# Reading a nanobody interface on a TonB C-terminal domain protein

The target is a TonB C-terminal domain-containing protein from the Phyllobacteriaceae. The binding site spans a helix, the loop leading into it, and neighbouring strands and loops. The binder is a nanobody of 126 residues, numbered sequentially along the chain and not by an antibody scheme. All structures and binding effects here are inferred by computation, not observed in experiments.

Target sequence: MKRLLLGLAFLTAAMLPAHAAETDAEFAQRLHQHLMTVRADERVIAVARDASPSNVTVEFRLDPEGKVGKPKIVHSILSQDAQKAILAALGDLPPILLNGYVAEATYQLPLRLEYTEPVPPAAPAQ

Starting nanobody: QVQLVESGGGLVQAGDSLRLSCAASGRTSSLIFMAWFRQAPGKEREFVAAIDIPVEIKYYADSVRGRFTISKDNAKNTVNLRMNSLKSEDTAIYYCAARDSRKSRFVTKEESYEYWGQGTQVTVSS

Co-folded model of the target and the binder:
């Protein structure tokens, strides 16, 4: 059984160059964009309204399924409550697709929070 | 076409701090990643930290997480490694490495790096 699977894996491995694996640089950009989606979380929007613009440095690991784990804020002037909101949003992010990428490292990346007042959808009473 | 020069090594006591610098010259505008590796006597060279130049995502080996900080100085084309809470097991020759190729599988593997400095000795006495 396992010997047949190795034979099948050998055939699929011969086809992989046509479906080129993601590079480290490509994964880094995709990881950054994945974390930046946290800016759409209502808890993070509330922080950005009160402290825009601001920068936080987040530190985290990726588990084997691509879930953000053990997030921490390393450098920030934000209040403890604001930091808790950001960490909760990071912890709620869906797993990132690893696509065979594995980095045995702790990541740090900057997260810039900016708030732009939405354009009103209608012309309400003044 | 890229030259890397490390500086800042020396002899320190356990618990001390030390700052290493890596100055890059030549065609540095194409660099994608810069990293620090180290080699202790009788051991293989191991990953310490890396920085993705465009996005500034930082990578740390677990053995140095929370103690070492990698950073870049864009004005000087310099990457620094601040080493706090040094231990005797941090004794090693520290090498700066860089690459401009996007074709790499792992940031933490030395074979991913094209350019290397000469190394700087760090010795931590107990």
């Amino acid at each position: 059984m396992k010997r047949l699977l190795l034979g099948l894996a050998f055939l699929t491995a011969a086809m992989l160059p046509a479906h080129a694996a993601e590079t480290d640089a490509e994964f880094a950009q995709r990881l950054h964009q994945h974390l930046m989606t946290v800016r759409a979380d209502e808890r993070v929007i509330a922080v950005a309204r009160d402290a825009s613009p601001s920068n936080v440095t987040v530190e985290f690991r990726l588990d084997p399924e691509g879930k953000v784990g053990k997030p921490k804020i390393v450098h920030s002037i934000l209040s403890q409550d604001a930091q808790k909101a950001i960490l909760a949003a990071l912890g709620d992010l869906p797993p990132i697709l690893l696509n065979g990428y594995v980095a045995e490292a702790t990541y740090q990346l900057p997260l810039r929070l900016e708030y732009t007042e939405p354009v009103p959808p209608a012309a309400p009473a003044q | 076409q890229v030259q890397l020069v490390e500086s800042g090594g020396g002899l320190v006591q356990a618990g001390d701090s030390l700052r290493l610098s890596c100055a890059a010259s030549g065609r540095t505008s194409s660099l994608i990643f810069m990293a620090w590796f180290r080699q202790a006597p009788g051991k293989e060279r191991e990953f310490v930290a890396a920085i993705d130049i465009p996005v500034e995502i930082k990578y740390y080996a677990d053995s140095v997480r929370g103690r070492f900080t990698i950073s870049k100085d864009n004005a000087k084309n310099t990457v620094n490694l601040r080493m706090n809470s040094l231990k005797s097991e941090d004794t090693a020759i520290y090498y700066c490495a860089a690459r401009d190729s996007r074709k790499s599988r792992f940031v933490t593997k030395e074979e991913s790096y094209e350019y290397w400095g000469q190394g700087t000795q760090v010795t931590v006495s107990s």

In the starting model, binder F33 in CDR1 and several CDR3 residues gather around target D24 on the helix. Further along, CDR2 meets target A28 and H32. Binder K58 and Y60 form backbone hydrogen bonds with target strand residues Q108 and T106, while binder D62 and R65 make salt bridges with target R61 and E59.

Each mutant is compared with the parent sequence, meaning the best design up to that point.

## 1. Y59N

The CDR2 mutation Y59N is predicted to destabilize the complex. The binder's tyrosine packs against target A105 and Y107, whereas the asparagine mutant has no reliable docked structure. A small polar amide probably cannot replace the ring's broad packing surface, though no new contacts can be examined. The parent sequence stays.

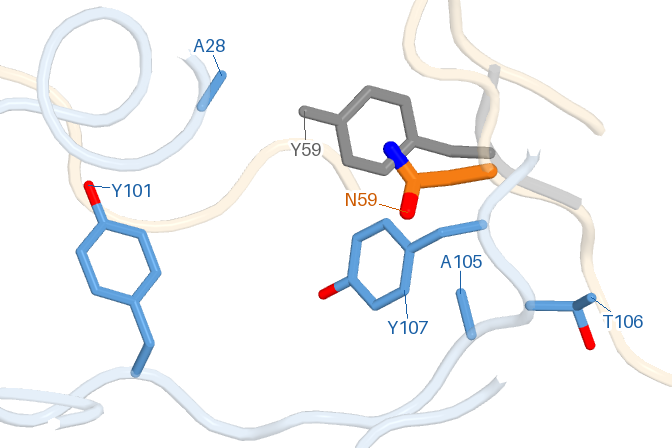
Binder Y59N near target A105 and Y107, with the old side chain in gray, the new one in orange and target residues in blue. Each close-up shows one of several predicted models, with close polar atoms joined by dashes; only those that persist from model to model count as bonds in the text.

## 2. V55L

V55L, also in CDR2, is expected to enhance affinity. Valine touches only target H32, while leucine also reaches A28, one helical turn away. The longer hydrophobic side chain plausibly covers more of the helix face. Binder R105 also gains contacts with target A21 and the E22 backbone. This mutant becomes the parent sequence.

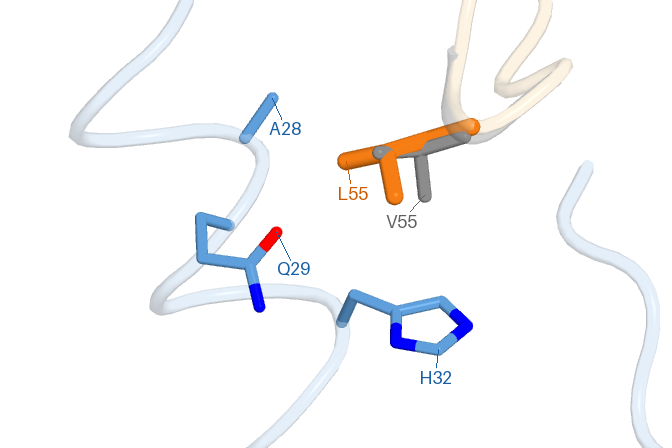
Binder V55L beside target A28, Q29 and H32.

## 3. V107G

In CDR3, V107G is predicted to destabilize the complex severely. The binder's valine hydrogen-bonds to target D24 through its backbone, and the glycine mutant cannot be placed on the target with confidence. Glycine retains the backbone groups but is much more flexible, so it may fail to hold them in position. V107 is retained.

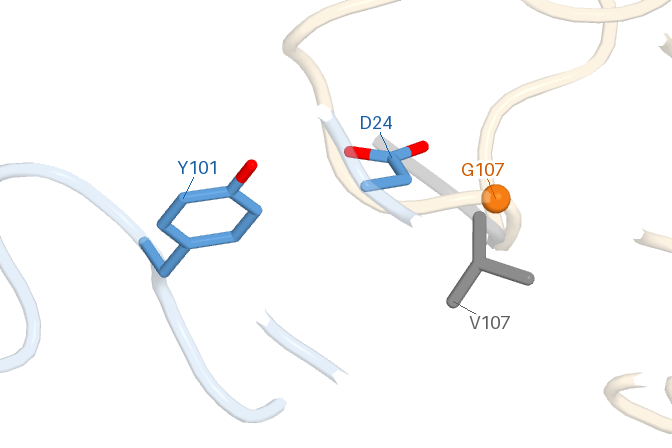
Binder V107G with target D24 and Y101.

## 4. L55A, Y59F and F106R

Together, L55A and Y59F in CDR2 and F106R in CDR3 are expected to reduce affinity sharply. Alanine gives up leucine's packing on target A28 and H32. Binder F59 keeps the tyrosine's contacts and adds target A28. Binder R106 exchanges a backbone hydrogen bond to target D24 for a salt bridge with it, and also bonds to the target V102 backbone.

Meanwhile, binder F33 stops packing on D24 and binder R99 loses its salt bridge there. Lost helix packing and competition between arginines are both plausible causes, but the three mutations cannot be separated. None is carried forward.

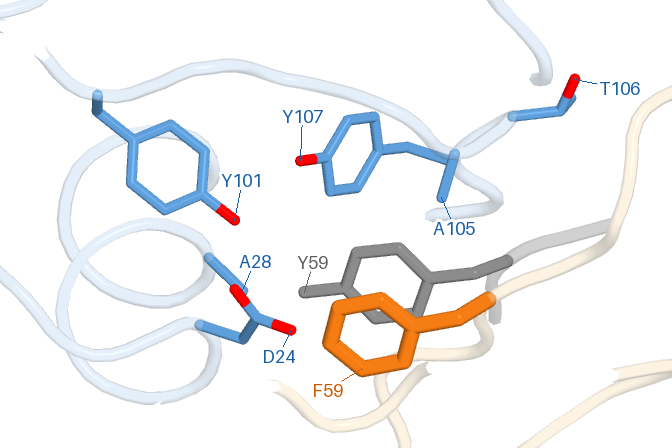
Binder Y59F among target A28, A105 and Y107.

## 5. K58T

K58T leaves predicted affinity essentially unchanged. This CDR2 position pairs with target Q108 backbone to backbone, which both residues can do. Threonine adds a hydrogen bond to the Q108 backbone without evident benefit, suggesting that the main chain matters most here. The parent sequence keeps K58.

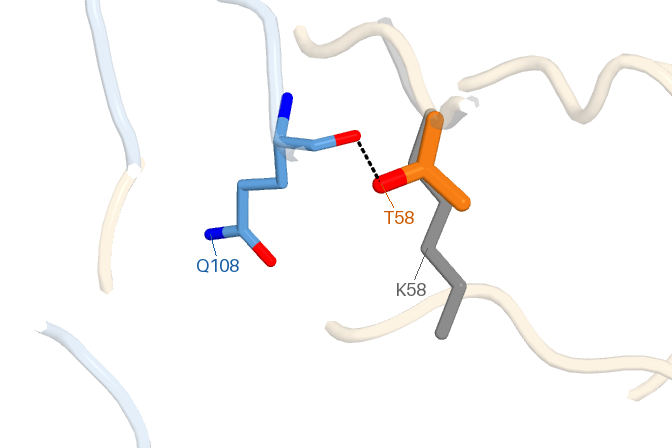
Binder K58T next to target Q108.

## 6. F33Y, D52N and Y59N

Combining F33Y in CDR1 with D52N and Y59N in CDR2 is predicted to destabilize the complex greatly. In the parent sequence, F33 packs on target D24 and A25, D52 only grazes target A28, and Y59 lies against target A105 and Y107. The mutant yields no trustworthy binding arrangement. Y59N is already unfavourable alone and probably contributes, but the roles of the other two remain unknown. All three are dropped.

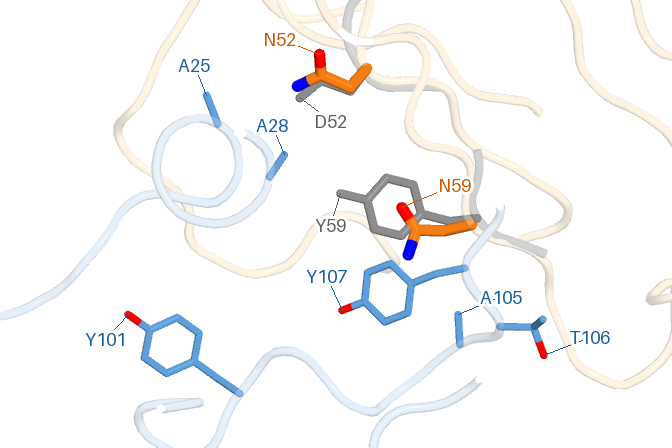
Binder Y59N and D52N with target A25, A28, A105 and Y107.

## 7. Y59V

Affinity is expected to fall with Y59V. Valine still packs on target Y107 but no longer reaches A105. Elsewhere, binder L55 loses target A28 and binder R65 approaches the like-charged target R61, although binder I57 and F106 gain some packing. Taken with the asparagine result, this suggests that position 59 needs the reach of a ring as well as a nonpolar surface. Y59 stays.

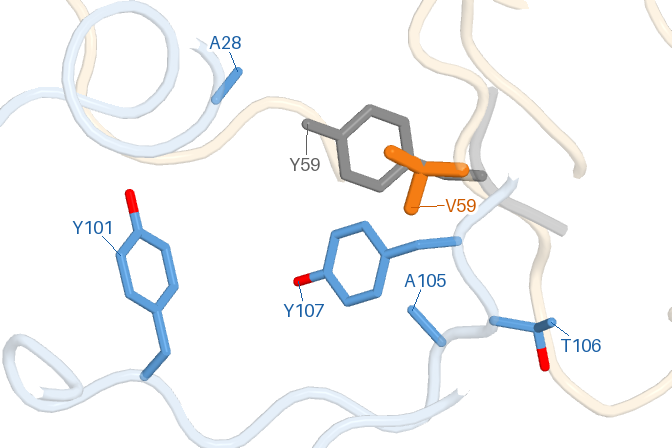
Binder Y59V near target A105 and Y107.

## 8. F33N

The CDR1 mutation F33N is predicted to destabilize the complex. Phenylalanine rests on target D24 and A25, while asparagine makes no persistent contact. Binder R105 also loses its hold on target A21 and E22. Although D24 is charged, the start of this helix appears to benefit from a large nonpolar neighbour. The parent sequence is unchanged.

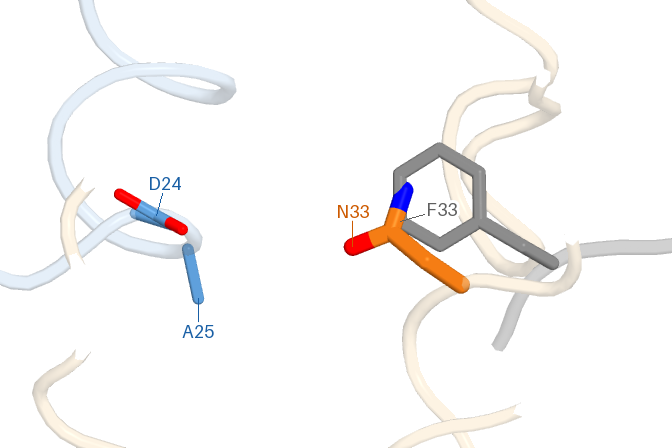
Binder F33N facing target D24 and A25.

## 9. R102D

R102D, in CDR3, is expected to enhance affinity greatly. The arginine has no lasting contact with the target. Aspartate packs on target T23 and A25 and hydrogen-bonds to T23 and the A25 backbone, while binder R105 loses its packing on target A21.

The first turn of a helix has backbone NH groups without partners inside the helix, and a short carboxylate is well suited to accept their hydrogen bonds. Such capping may explain why an acidic residue suits this spot despite the acidic target residues nearby. The mutant is the new parent sequence.

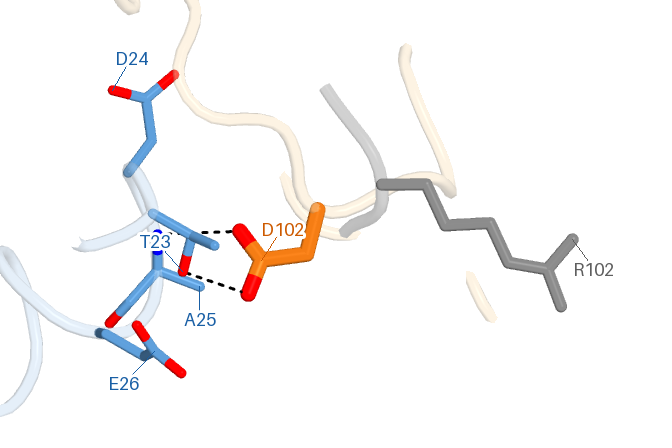
Binder R102D beside target T23, D24, A25 and E26.

## 10. L55V, R99K and S104V

A mutant with L55V in CDR2 and R99K and S104V in CDR3 is expected to reduce affinity. Leucine, which now spans target A28, Q29 and H32, gives way to a valine touching only H32. Binder K99 preserves the salt bridge to target D24 but not arginine's packing. Binder V104 lacks the serine's hydrogen bond to the target A21 backbone, and binder D102 stops packing on target A25.

The earlier comparison at position 55 makes the return to valine a likely contributor, but the CDR3 mutations may also matter. None is kept.

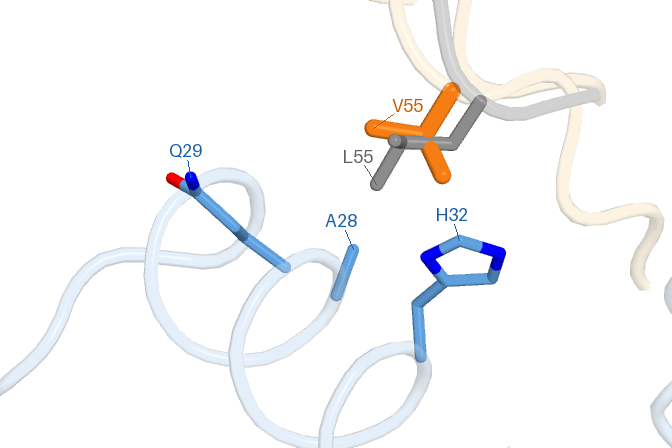
Binder L55V with target A28, Q29 and H32.

## 11. L55K, E56H and F106I

A large destabilization is predicted for L55K and E56H in CDR2 combined with F106I in CDR3. Lysine keeps target Q29 but loses A28 and H32. Binder position 56 only brushes target Q108 and P110 with either side chain. Binder I106 lacks phenylalanine's packing on target Y101 and scarcely reaches D24. Thinner packing at two separate patches could explain the result, though neither loss is isolated. The parent sequence stands.

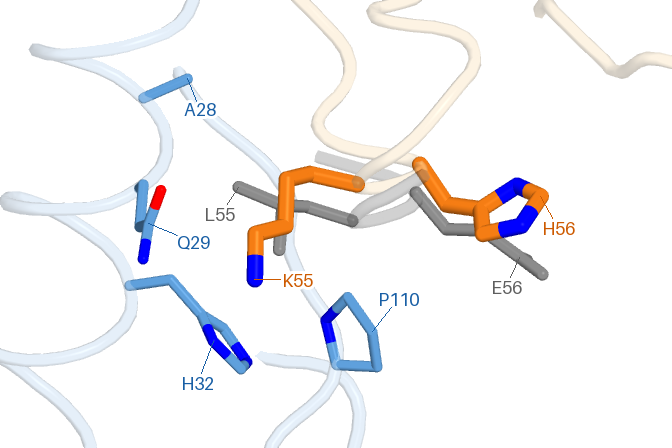
Binder L55K and E56H near target A28, Q29, H32 and P110.

## 12. D52Y, K58T and F106R

D52Y and K58T in CDR2, together with F106R in CDR3, are predicted to stabilize the complex. Where aspartate hardly meets the helix, binder Y52 packs on target A25, A28 and Q29 and hydrogen-bonds to Q29. Binder T58 maintains the backbone pairing with target Q108. Binder R106 trades packing on target Y101 for packing on V102, a salt bridge with E104 and a backbone hydrogen bond to D24. Binder S104 also gains a bond to D24, while L55 loses target A28.

K58T is neutral alone, so the other two mutations are likelier sources of the gain, in unknown proportion. Unlike in mutant 4, R106 pairs its charge with target E104, and binder R99 keeps D24. All three mutations enter the parent sequence.

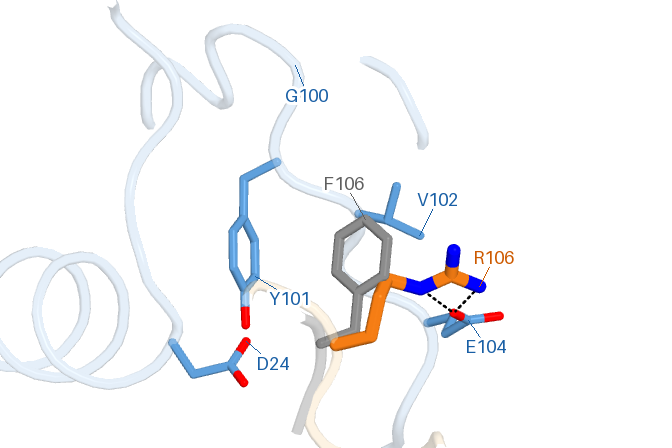
Binder F106R with target D24, Y101, V102 and E104.

## 13. V107R

V107R is expected to reduce affinity. The CDR3 arginine keeps valine's backbone bond and packing with target D24, and adds packing and hydrogen bonds with target Y101 and Y107. However, binder Y59 loses target A105 and binder S104 loses its bond to D24. The added contacts do not explain the decline; the bulky side chain may disturb its neighbours or be costly to bury. Valine stays.

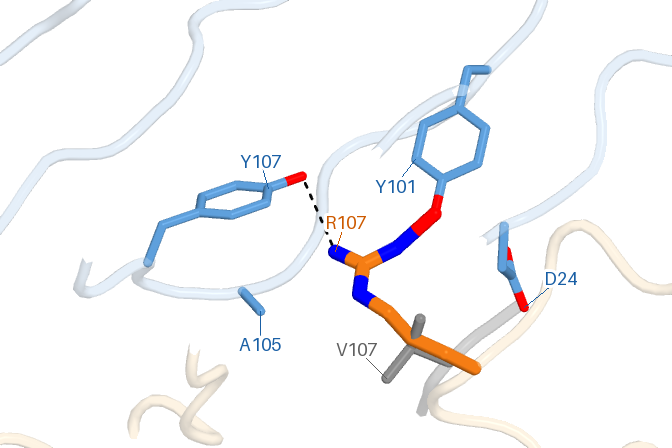
Binder V107R among target D24, Y101, A105 and Y107.

## 14. Y52M, K103Y and T108K

With Y52M in CDR2 and K103Y and T108K in CDR3, the complex is predicted to be strongly destabilized. Methionine retains target A25 and A28 but loses both the packing and the hydrogen bond with Q29. The two CDR3 positions, previously marginal, gain contacts: binder Y103 pairs with the target D24 backbone, and binder K108 forms a salt bridge with target E104.

Yet binder F33, Y59 and R65 lose packing on target A25, A105 and E59, respectively. The new polar contacts seem not to compensate for these widespread losses, though no single mutation can be blamed. The set is discarded.

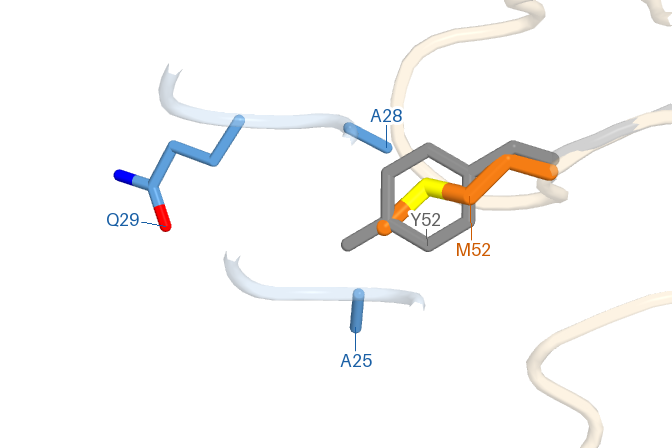
Binder Y52M against target A25, A28 and Q29.

## 15. R99I, D102S and K109D

The CDR3 mutations R99I, D102S and K109D are together expected to reduce affinity. Isoleucine removes the salt bridge and packing with target D24. Serine offers just a backbone hydrogen bond to target T23, giving up aspartate's contacts with A25, although it also removes a like charge near target E26. Binder position 109 has no stable contact either way. Weaker anchoring at the start of the helix is a reasonable inference, and the parent sequence is retained.

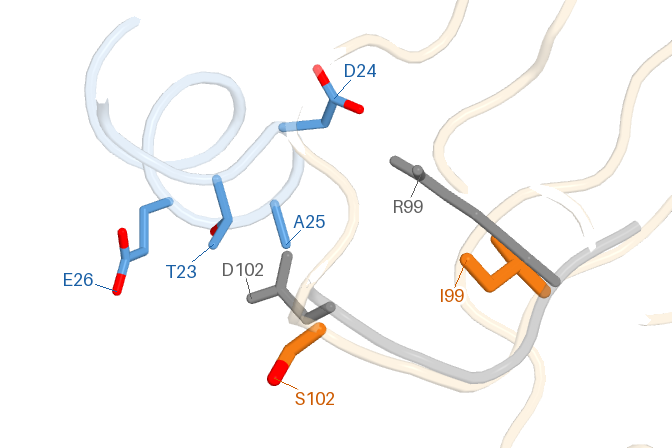
Binder D102S and R99I around target T23, D24, A25 and E26.

## 16. F33R

F33R is predicted to destabilize the complex severely. The CDR1 arginine replaces packing on target D24 and A25 with a salt bridge to D24. Binder R99 loses both its salt bridge and its packing there, and binder Y52 stops packing on target Q29. The new arginine seems to displace an existing partner while, like asparagine, failing to supply the ring's packing. F33 is kept.

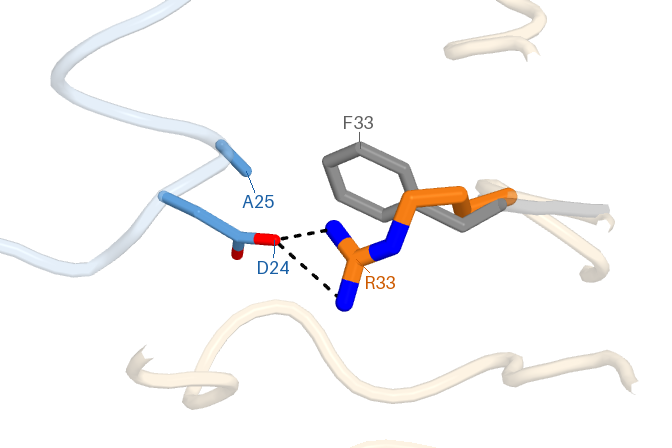
Binder F33R next to target D24 and A25.

## What this target wants from a binder

The best design is mutant 12, which carries D52Y, V55L, K58T, R102D and F106R. Its modelled interface is confident, and it is expected to have much higher affinity than the starting nanobody.

Final sequence: QVQLVESGGGLVQAGDSLRLSCAASGRTSSLIFMAWFRQAPGKEREFVAAIYIPLEITYYADSVRGRFTISKDNAKNTVNLRMNSLKSEDTAIYYCAARDSDKSRRVTKEESYEYWGQGTQVTVSS

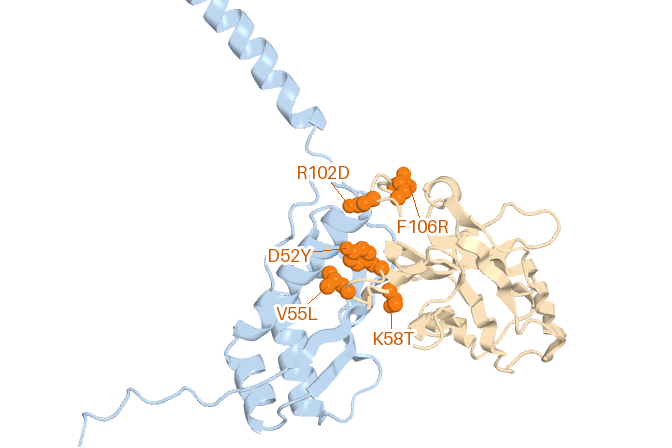
The whole final complex, with the target in pale blue, the binder in pale orange and side chains that differ from the start as orange spheres.

The predictions favor a close fit around target T23, D24 and A25. An aspartate at binder position 102, apparently capping the helix, gives the largest single gain. Binder F33 supplies a nonpolar ring, R99 a salt bridge, and V107 compact packing with a backbone hydrogen bond. Binder S104 and R106 add further bonds to D24, with R106 also reaching target E104.

Along the helix, the models favor leucine at binder position 55 and tyrosine at 52, though Y52 and R106 are supported only as part of a combination. On the strand side, they favor tyrosine at binder position 59, against target A105 and Y107, while position 58 accepts lysine or threonine. The backbone pairing of binder Y60 and the salt bridges of D62 and R65 persist, but these positions are not varied.

The predictions argue against shortening the side chains at binder positions 55 and 59, replacing F33 with asparagine or arginine, and putting glycine or arginine at 107. They also caution against adding a salt bridge or hydrogen bond that costs established packing or takes target D24 away from binder R99.